The target is a dinitrogenase iron-molybdenum cofactor biosynthesis domain-containing protein from Candidatus Woesearchaeota.

Target sequence: MRIAIPIEEDKGKESIVCTHFGQTPSWAVYDTEKEELSIKRRESVHGGGGCAAVDEIMELKPDMIFVLGMGMGAVNKFDSLGVKVRSGDFHTVGEVLDNLENLSHLENACAGHDH

Starting antibody Fv, each chain numbered sequentially: VH: EVKLHQSGAELVNPGASVKISCKAPGYTLTGFVMEWVKQRPGHGLEWIGEILMSSGNTNYNEKFKDKATFTADTSSNTAYMQLSSLTSDDSAVYYCAKNGIRYWGQGTTVTVSS VL: DIELTQSPSSMYASLGERVTITCKASQDIFFFLNWFQQKPGKSPKTLIYHAKKLADGVPSRFSGSGSGQDYSLIISSLEFEDMGIYYCLQNWSVPLTFGGGTKLELK

A model of the two together, with the target as the first chain:
Amino acid sequence: MRIAIPIEEDKGKESIVCTHFGQTPSWAVYDTEKEELSIKRRESVHGGGGCAAVDEIMELKPDMIFVLGMGMGAVNKFDSLGVKVRSGDFHTVGEVLDNLENLSHLENACAGHDH
Amino acid sequence: EVKLHQSGAELVNPGASVKISCKAPGYTLTGFVMEWVKQRPGHGLEWIGEILMSSGNTNYNEKFKDKATFTADTSSNTAYMQLSSLTSDDSAVYYCAKNGIRYWGQGTTVTVSS
Amino acid sequence: DIELTQSPSSMYASLGERVTITCKASQDIFFFLNWFQQKPGKSPKTLIYHAKKLADGVPSRFSGSGSGQDYSLIISSLEFEDMGIYYCLQNWSVPLTFGGGTKLELK
């Protein structure tokens, strides 16, 4: 499973989670099967809107994204792409990774009766 | 052994409301998620929803969206679930659980009288 | 919603026997699967979390295996106190969902 986390700067597991998903300078991506953490710097730092950030992170093929906050439009877009959106009171990459089963769910539960 | 402590059994009239409490130990990390689960005899287990204790943010199973309301008191590490407009279908054992449903409360039996 | 199908729905086994209970998810759940035991009149007791991690105080005869959509709970040598109903739960996608249960009875 691949989890993506917006970060301020590369400090490995000590990297601080960026509060602004759409304006994040970098992504931390952790592969739970390979137990590998990688850092991807954004080419258009501080200039990307939420839509551009979604397109960029999808190139990293995440199954899950952790955010401190995200607008409902972006949450709905990730949900339509099959990416799980998680949140919680965790502020470093290490804290997020140590608490993967203790994250709150931002996507809405669907009844599914009409489809 | 981490124990979640729930409030006692409730016998209530149809149409009433009930509020169930679930207290986590004082050494529990802040910012944890409390899950709520319903069990009826012969009907298995159903997830009602969750609350992030630090923010009060909730996520409800659509089936329970108009039935259950979650609140939290971070100063006492206590979560609450209120069930409204009770019917016989609400007679069940209700559990709180934390850490992705790893630690269970002892359960609270709600019985809606006829 | 993710459906969890447990097999078998019930079974009889002898003391000392190796018991395997399966849980099949309708899609990949990436090890976000817990196993519980419930005895009559008691709350559920977690045996395994995150597919393969043994919960505190649970005997080492219990283990979990699997990946993707297919997961198993294994009791290496059945003991008398292992009778009860076993459930799986997925915590990958909301709504969180449980398997239908497996009743384990001593033969």

All structures and binding changes here are computational predictions, not experimental observations.

## Light-chain V94A/L96Y

What does light-chain V94A/L96Y do to the starting design? Predicted binding stays about level, so the start is kept. V94 lay against target H105, E107 and A109, whereas alanine reaches only H105. Y96 packs against and hydrogen-bonds to that histidine, which leucine only grazed. The pose shifts, and gains and losses may cancel.

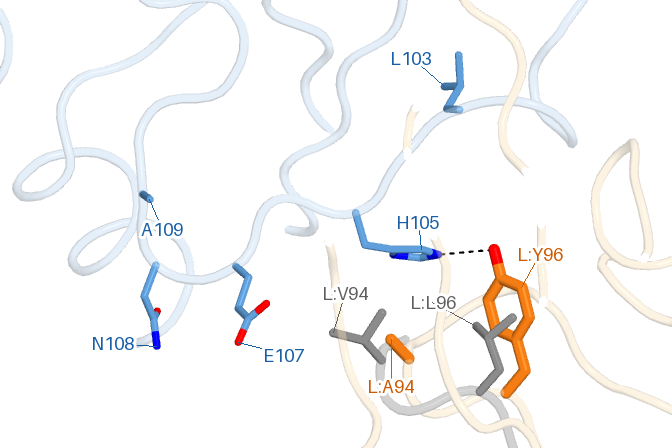
Light-chain V94A/L96Y near target H105, E107 and A109, with old side chains gray, new ones orange and target residues blue. Throughout, dashed lines are the polar contacts of just the one model drawn; only those that persist from model to model count as bonds in the text.

## Heavy-chain G31E/L52I

How does heavy-chain G31E/L52I fare? It is predicted to diminish binding sharply. G31 skimmed target D89 and L52 rested on target S104, but the mutant has no reliable pose. Glutamate may repel D89, though neither change is tested alone.

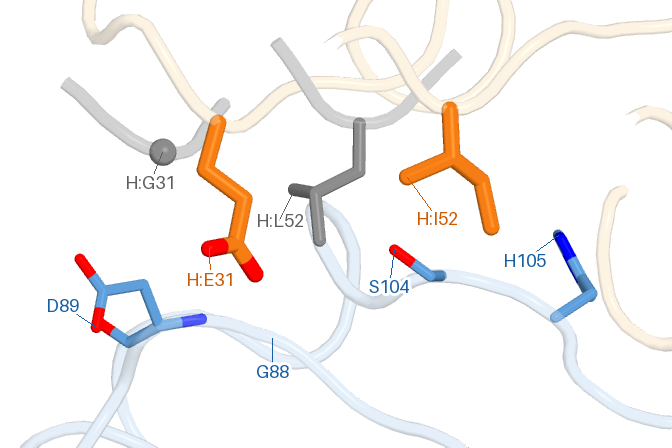
Heavy-chain G31E/L52I near target D89 and S104.

## Heavy-chain E50I/S54G, light-chain L96I

What about heavy-chain E50I/S54G with light-chain L96I? Predicted binding is greatly diminished, and the complex becomes uncertain. S54 and L96 had only marginal contacts, while E50 hydrogen-bonded to the backbone and side chain of target H105. Isoleucine's side chain cannot, making E50I the likeliest cause.

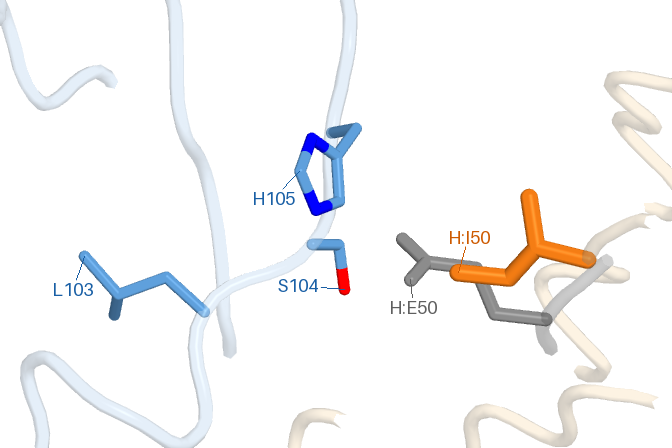
Heavy-chain E50I beside target H105.

## Heavy-chain G31V, light-chain L96Y

Does pairing heavy-chain G31V with light-chain L96Y help? The pair is predicted to diminish binding. The old residues brushed target D89 and H105, respectively; the new contacts are unresolved. Since L96Y was tolerated alongside V94A, either valine fits poorly or tyrosine may need that smaller neighbor.

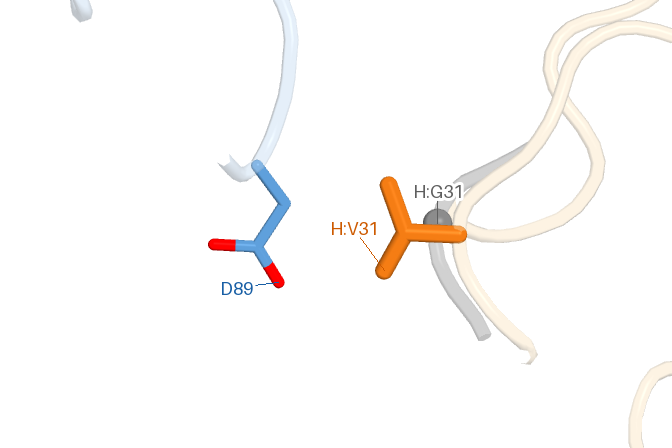
Heavy-chain G31V beside target D89.

## Heavy-chain V33I

What follows from heavy-chain V33I alone? This small change is predicted to diminish binding severely. V33 packed against target S104 and hydrogen-bonded through its backbone to target N102. No dependable pose emerges with isoleucine, suggesting little room for an extra carbon.

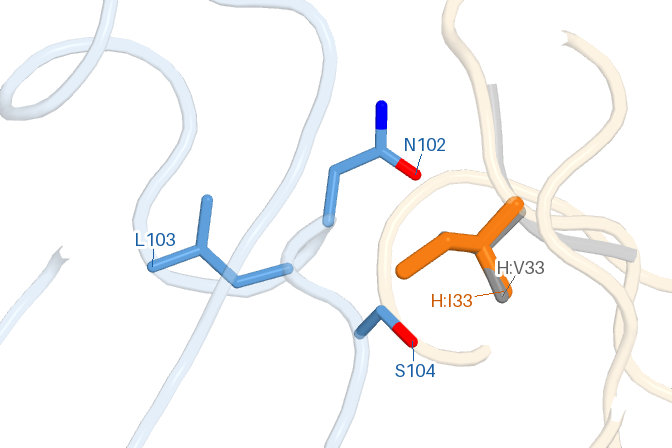
Heavy-chain V33I near target N102, L103 and S104.

## Light-chain V94F

How does an aromatic ring do in light-chain V94F? Modelled binding diminishes steeply. Valine nestled against target H105, E107 and A109, and the mutant cannot be placed with confidence. The ring is probably too bulky.

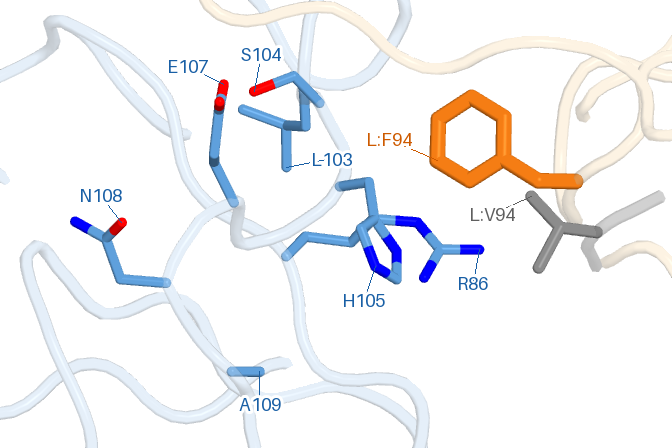
Light-chain V94F among target H105, E107 and A109.

## Heavy-chain S54Y/N59V, light-chain L96Y

What if heavy-chain S54Y/N59V accompanies light-chain L96Y? Together they are predicted to diminish binding greatly, leaving no trustworthy pose. N59 hydrogen-bonded to the target backbone at H105 and E107, while S54 and L96 hardly made contact. Losing the amide plausibly matters, but the changes cannot be separated.

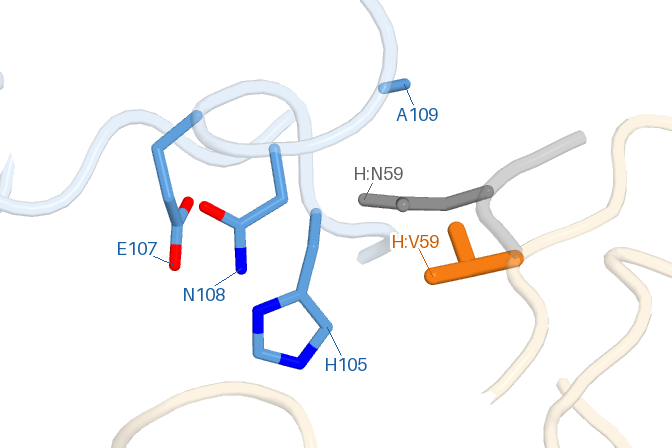
Heavy-chain N59V near target H105 and E107.

## Heavy-chain F32S, light-chain Y49W/P95L

What comes of heavy-chain F32S with light-chain Y49W/P95L? Computed binding is much diminished. The original residues only grazed target N102, E101 and A109, respectively, and the new arrangement is uncertain. Contacts do not explain the loss; altered loop shapes might.

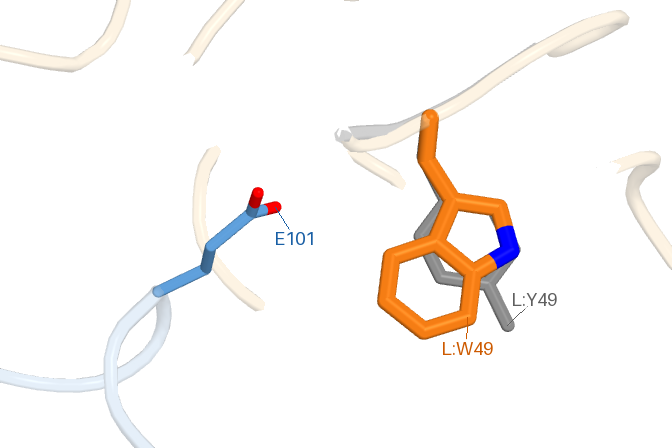
Light-chain Y49W near target E101, with the mutant laid onto the earlier design's pose.

## Heavy-chain L52S

What does shrinking a side chain with heavy-chain L52S do? It is predicted to boost binding, giving a new best design so far. Leucine packed against target S104, which serine scarcely reaches, and light-chain V94 loses contact with target A109. These losses do not explain the gain, though a small polar residue may ease crowding.

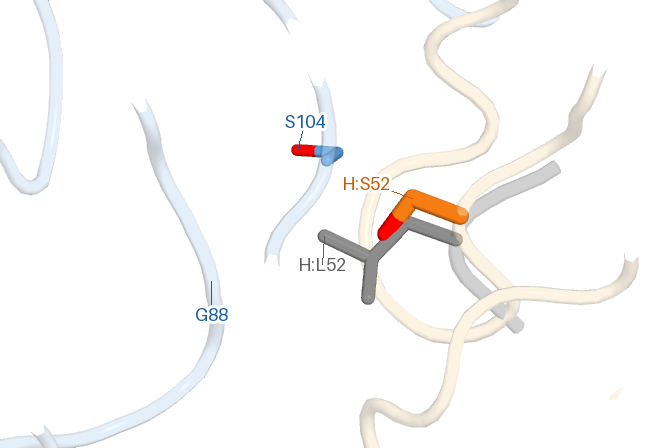
Heavy-chain L52S near target G88 and S104.

## Heavy-chain V33I, light-chain S93L

With L52S carried forward, how does heavy-chain V33I plus light-chain S93L perform? Predicted binding diminishes drastically, with no settled pose. V33 contacted target N102, L103 and S104, and S93 made a hydrogen bond to target K84 that leucine's side chain cannot. Judging by its earlier result, V33I alone could be responsible.

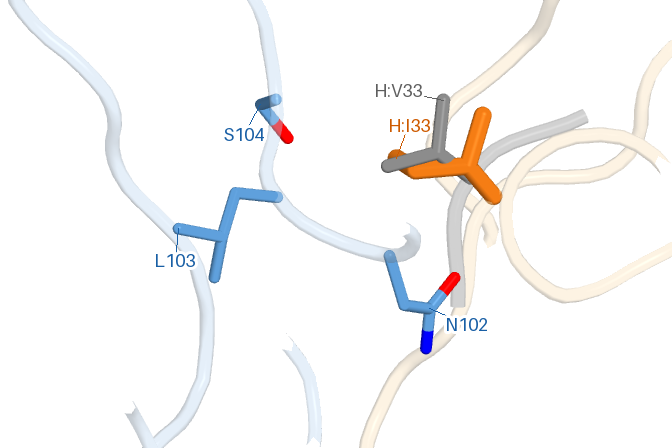
Heavy-chain V33I beside target N102, L103 and S104.

## Heavy-chain N99R, light-chain N91L

Is heavy-chain N99R with light-chain N91L an improvement? It is predicted to diminish binding heavily. Arginine, like the asparagine it replaces, only skims target E101 and N102. Position 91 stays near target H105 and trades a faint contact with target E101 for one with target R86. Such small differences leave the loss unexplained.

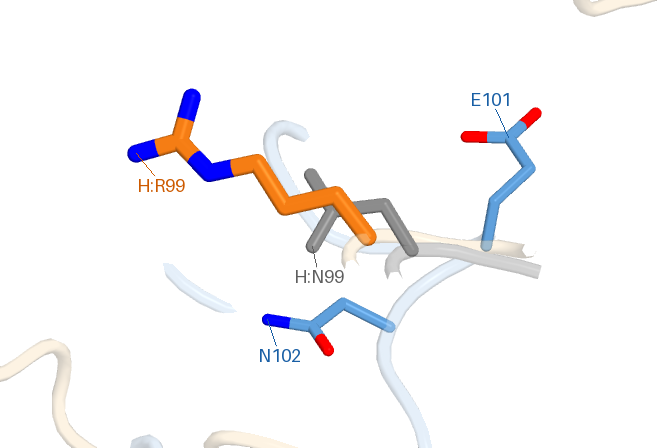
Heavy-chain N99R near target E101 and N102.

## Light-chain V94F in a new background

How does light-chain V94F behave now that heavy-chain S52 is present? Again, predicted binding is severely diminished. Valine here packed only against target H105, yet phenylalanine still yields no credible pose, consistent with limited space.

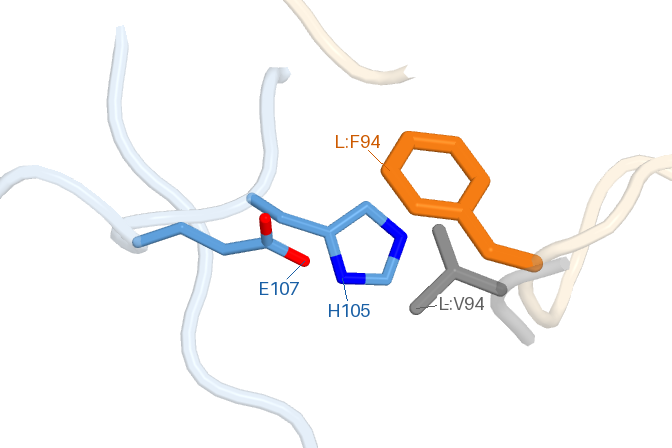
Light-chain V94F near target H105 and E107.

## Heavy-chain G56E

What does adding a charge through heavy-chain G56E do? It leaves predicted binding essentially unchanged and is not kept. Glycine brushed target A111 and G112, while glutamate finds no lasting partner and probably faces solvent.

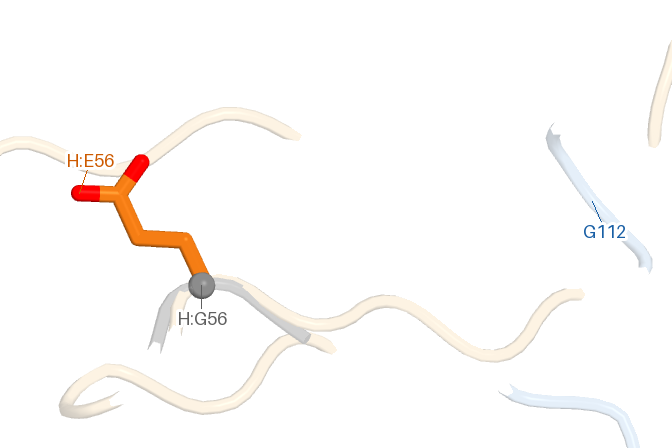
Heavy-chain G56E near target G112.

## Heavy-chain G31K, light-chain N91H

And heavy-chain G31K with light-chain N91H? This mutant is predicted to boost binding and becomes the best design so far. Where glycine made glancing contacts, K31 packs against target D89 and F90 and hydrogen-bonds to the D89 backbone. H91, like asparagine, only grazes target E101 and H105.

Elsewhere, heavy-chain R102 gains a salt bridge to target E101, heavy-chain V33 loses its bond to target N102, and light-chain F32 leaves target L100 and E101. A long, positive lysine plausibly suits the acidic D89 better than glutamate or valine, though its effect is not isolated.

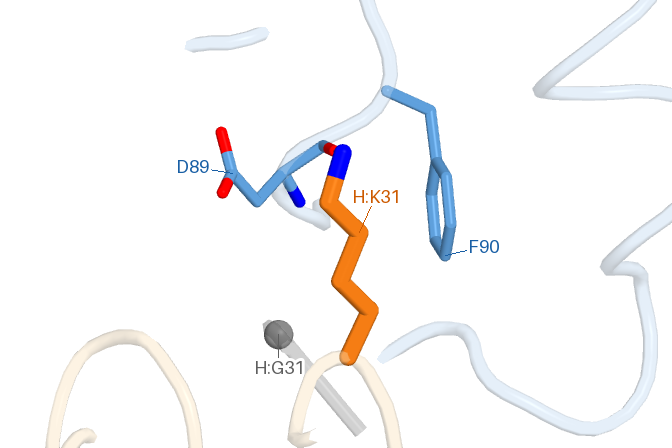
Heavy-chain G31K beside target D89 and F90.

## Heavy-chain N57L, light-chain L33F/L96F

What happens on adding heavy-chain N57L and light-chain L33F/L96F? Predicted binding gets a boost, and all three are kept. F96 packs against target H105, which leucine hardly reached. L57 newly brushes target S104 and L106, while position 33 still has no steady target contact. Light-chain F32 gains packing with target M64, and light-chain F31 loses it with target E33. An aromatic ring against histidine may help, but no single change can be credited.

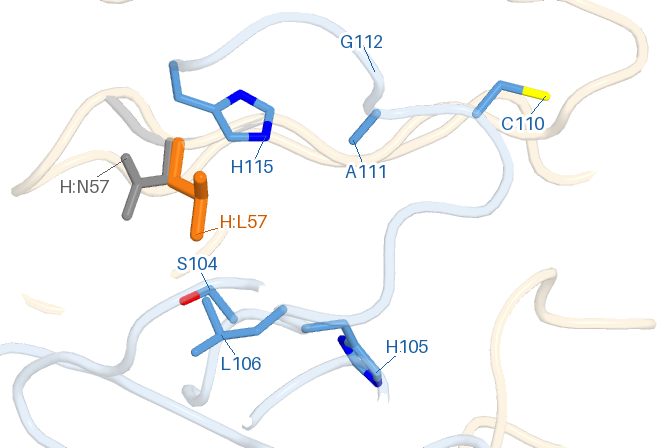
Heavy-chain N57L near target S104 and L106.

## Light-chain H91Y

Does light-chain H91Y make a difference? Binding is predicted to stay about the same, so histidine remains. Both rings merely skim target E101 and H105, apparently offering similar contact.

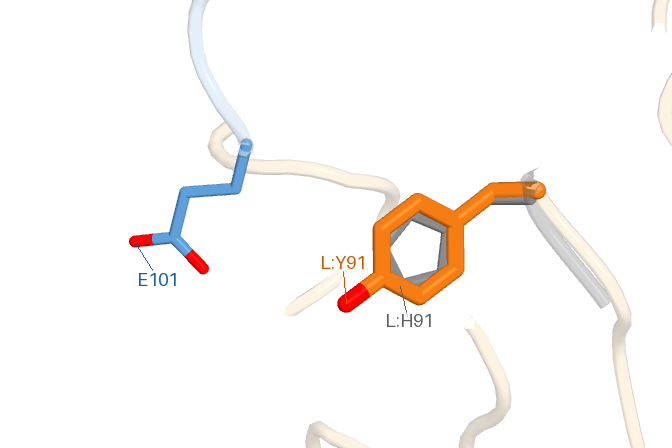
Light-chain H91Y near target E101.

## What the predictions favor

The best design overall carries heavy-chain G31K/L52S/N57L and light-chain L33F/N91H/L96F, which together are predicted to boost binding greatly over the start, with a confidently modelled interface.

Final sequence: VH: EVKLHQSGAELVNPGASVKISCKAPGYTLTKFVMEWVKQRPGHGLEWIGEISMSSGLTNYNEKFKDKATFTADTSSNTAYMQLSSLTSDDSAVYYCAKNGIRYWGQGTTVTVSS VL: DIELTQSPSSMYASLGERVTITCKASQDIFFFFNWFQQKPGKSPKTLIYHAKKLADGVPSRFSGSGSGQDYSLIISSLEFEDMGIYYCLQHWSVPFTFGGGTKLELK

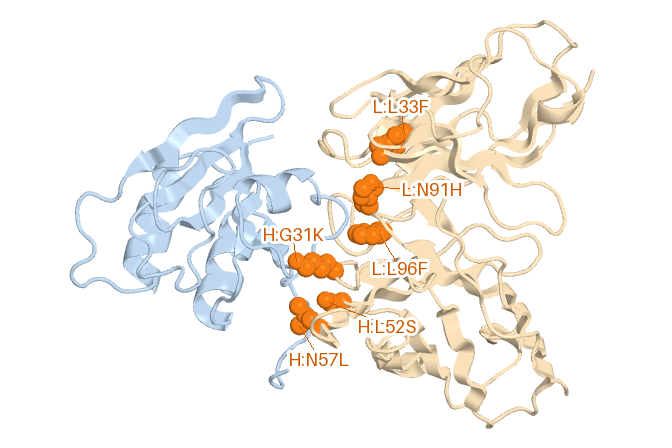
The final complex, with the target pale blue, the binder pale orange and side chains that differ from the start as orange spheres.

The predictions favor surrounding target H105 with hydrogen-bonding side chains at heavy-chain E50 and N59, a compact light-chain V94 and an aromatic light-chain F96. Target E101 takes polar partners: heavy-chain R102, the heavy-chain G100 backbone and light-chain H50. The light-chain aromatics F30, F32 and W92 cover the patch around target M1, D63 and M64, while light-chain S93 hydrogen-bonds to target K84. On the heavy chain, a small serine is favored at 52 and, less certainly, lysine at 31.

The predictions argue most clearly against enlarging heavy-chain V33 or light-chain V94. Mutants with several changes also suggest avoiding hydrophobic replacements for heavy-chain E50 and N59, and a negative charge beside target D89.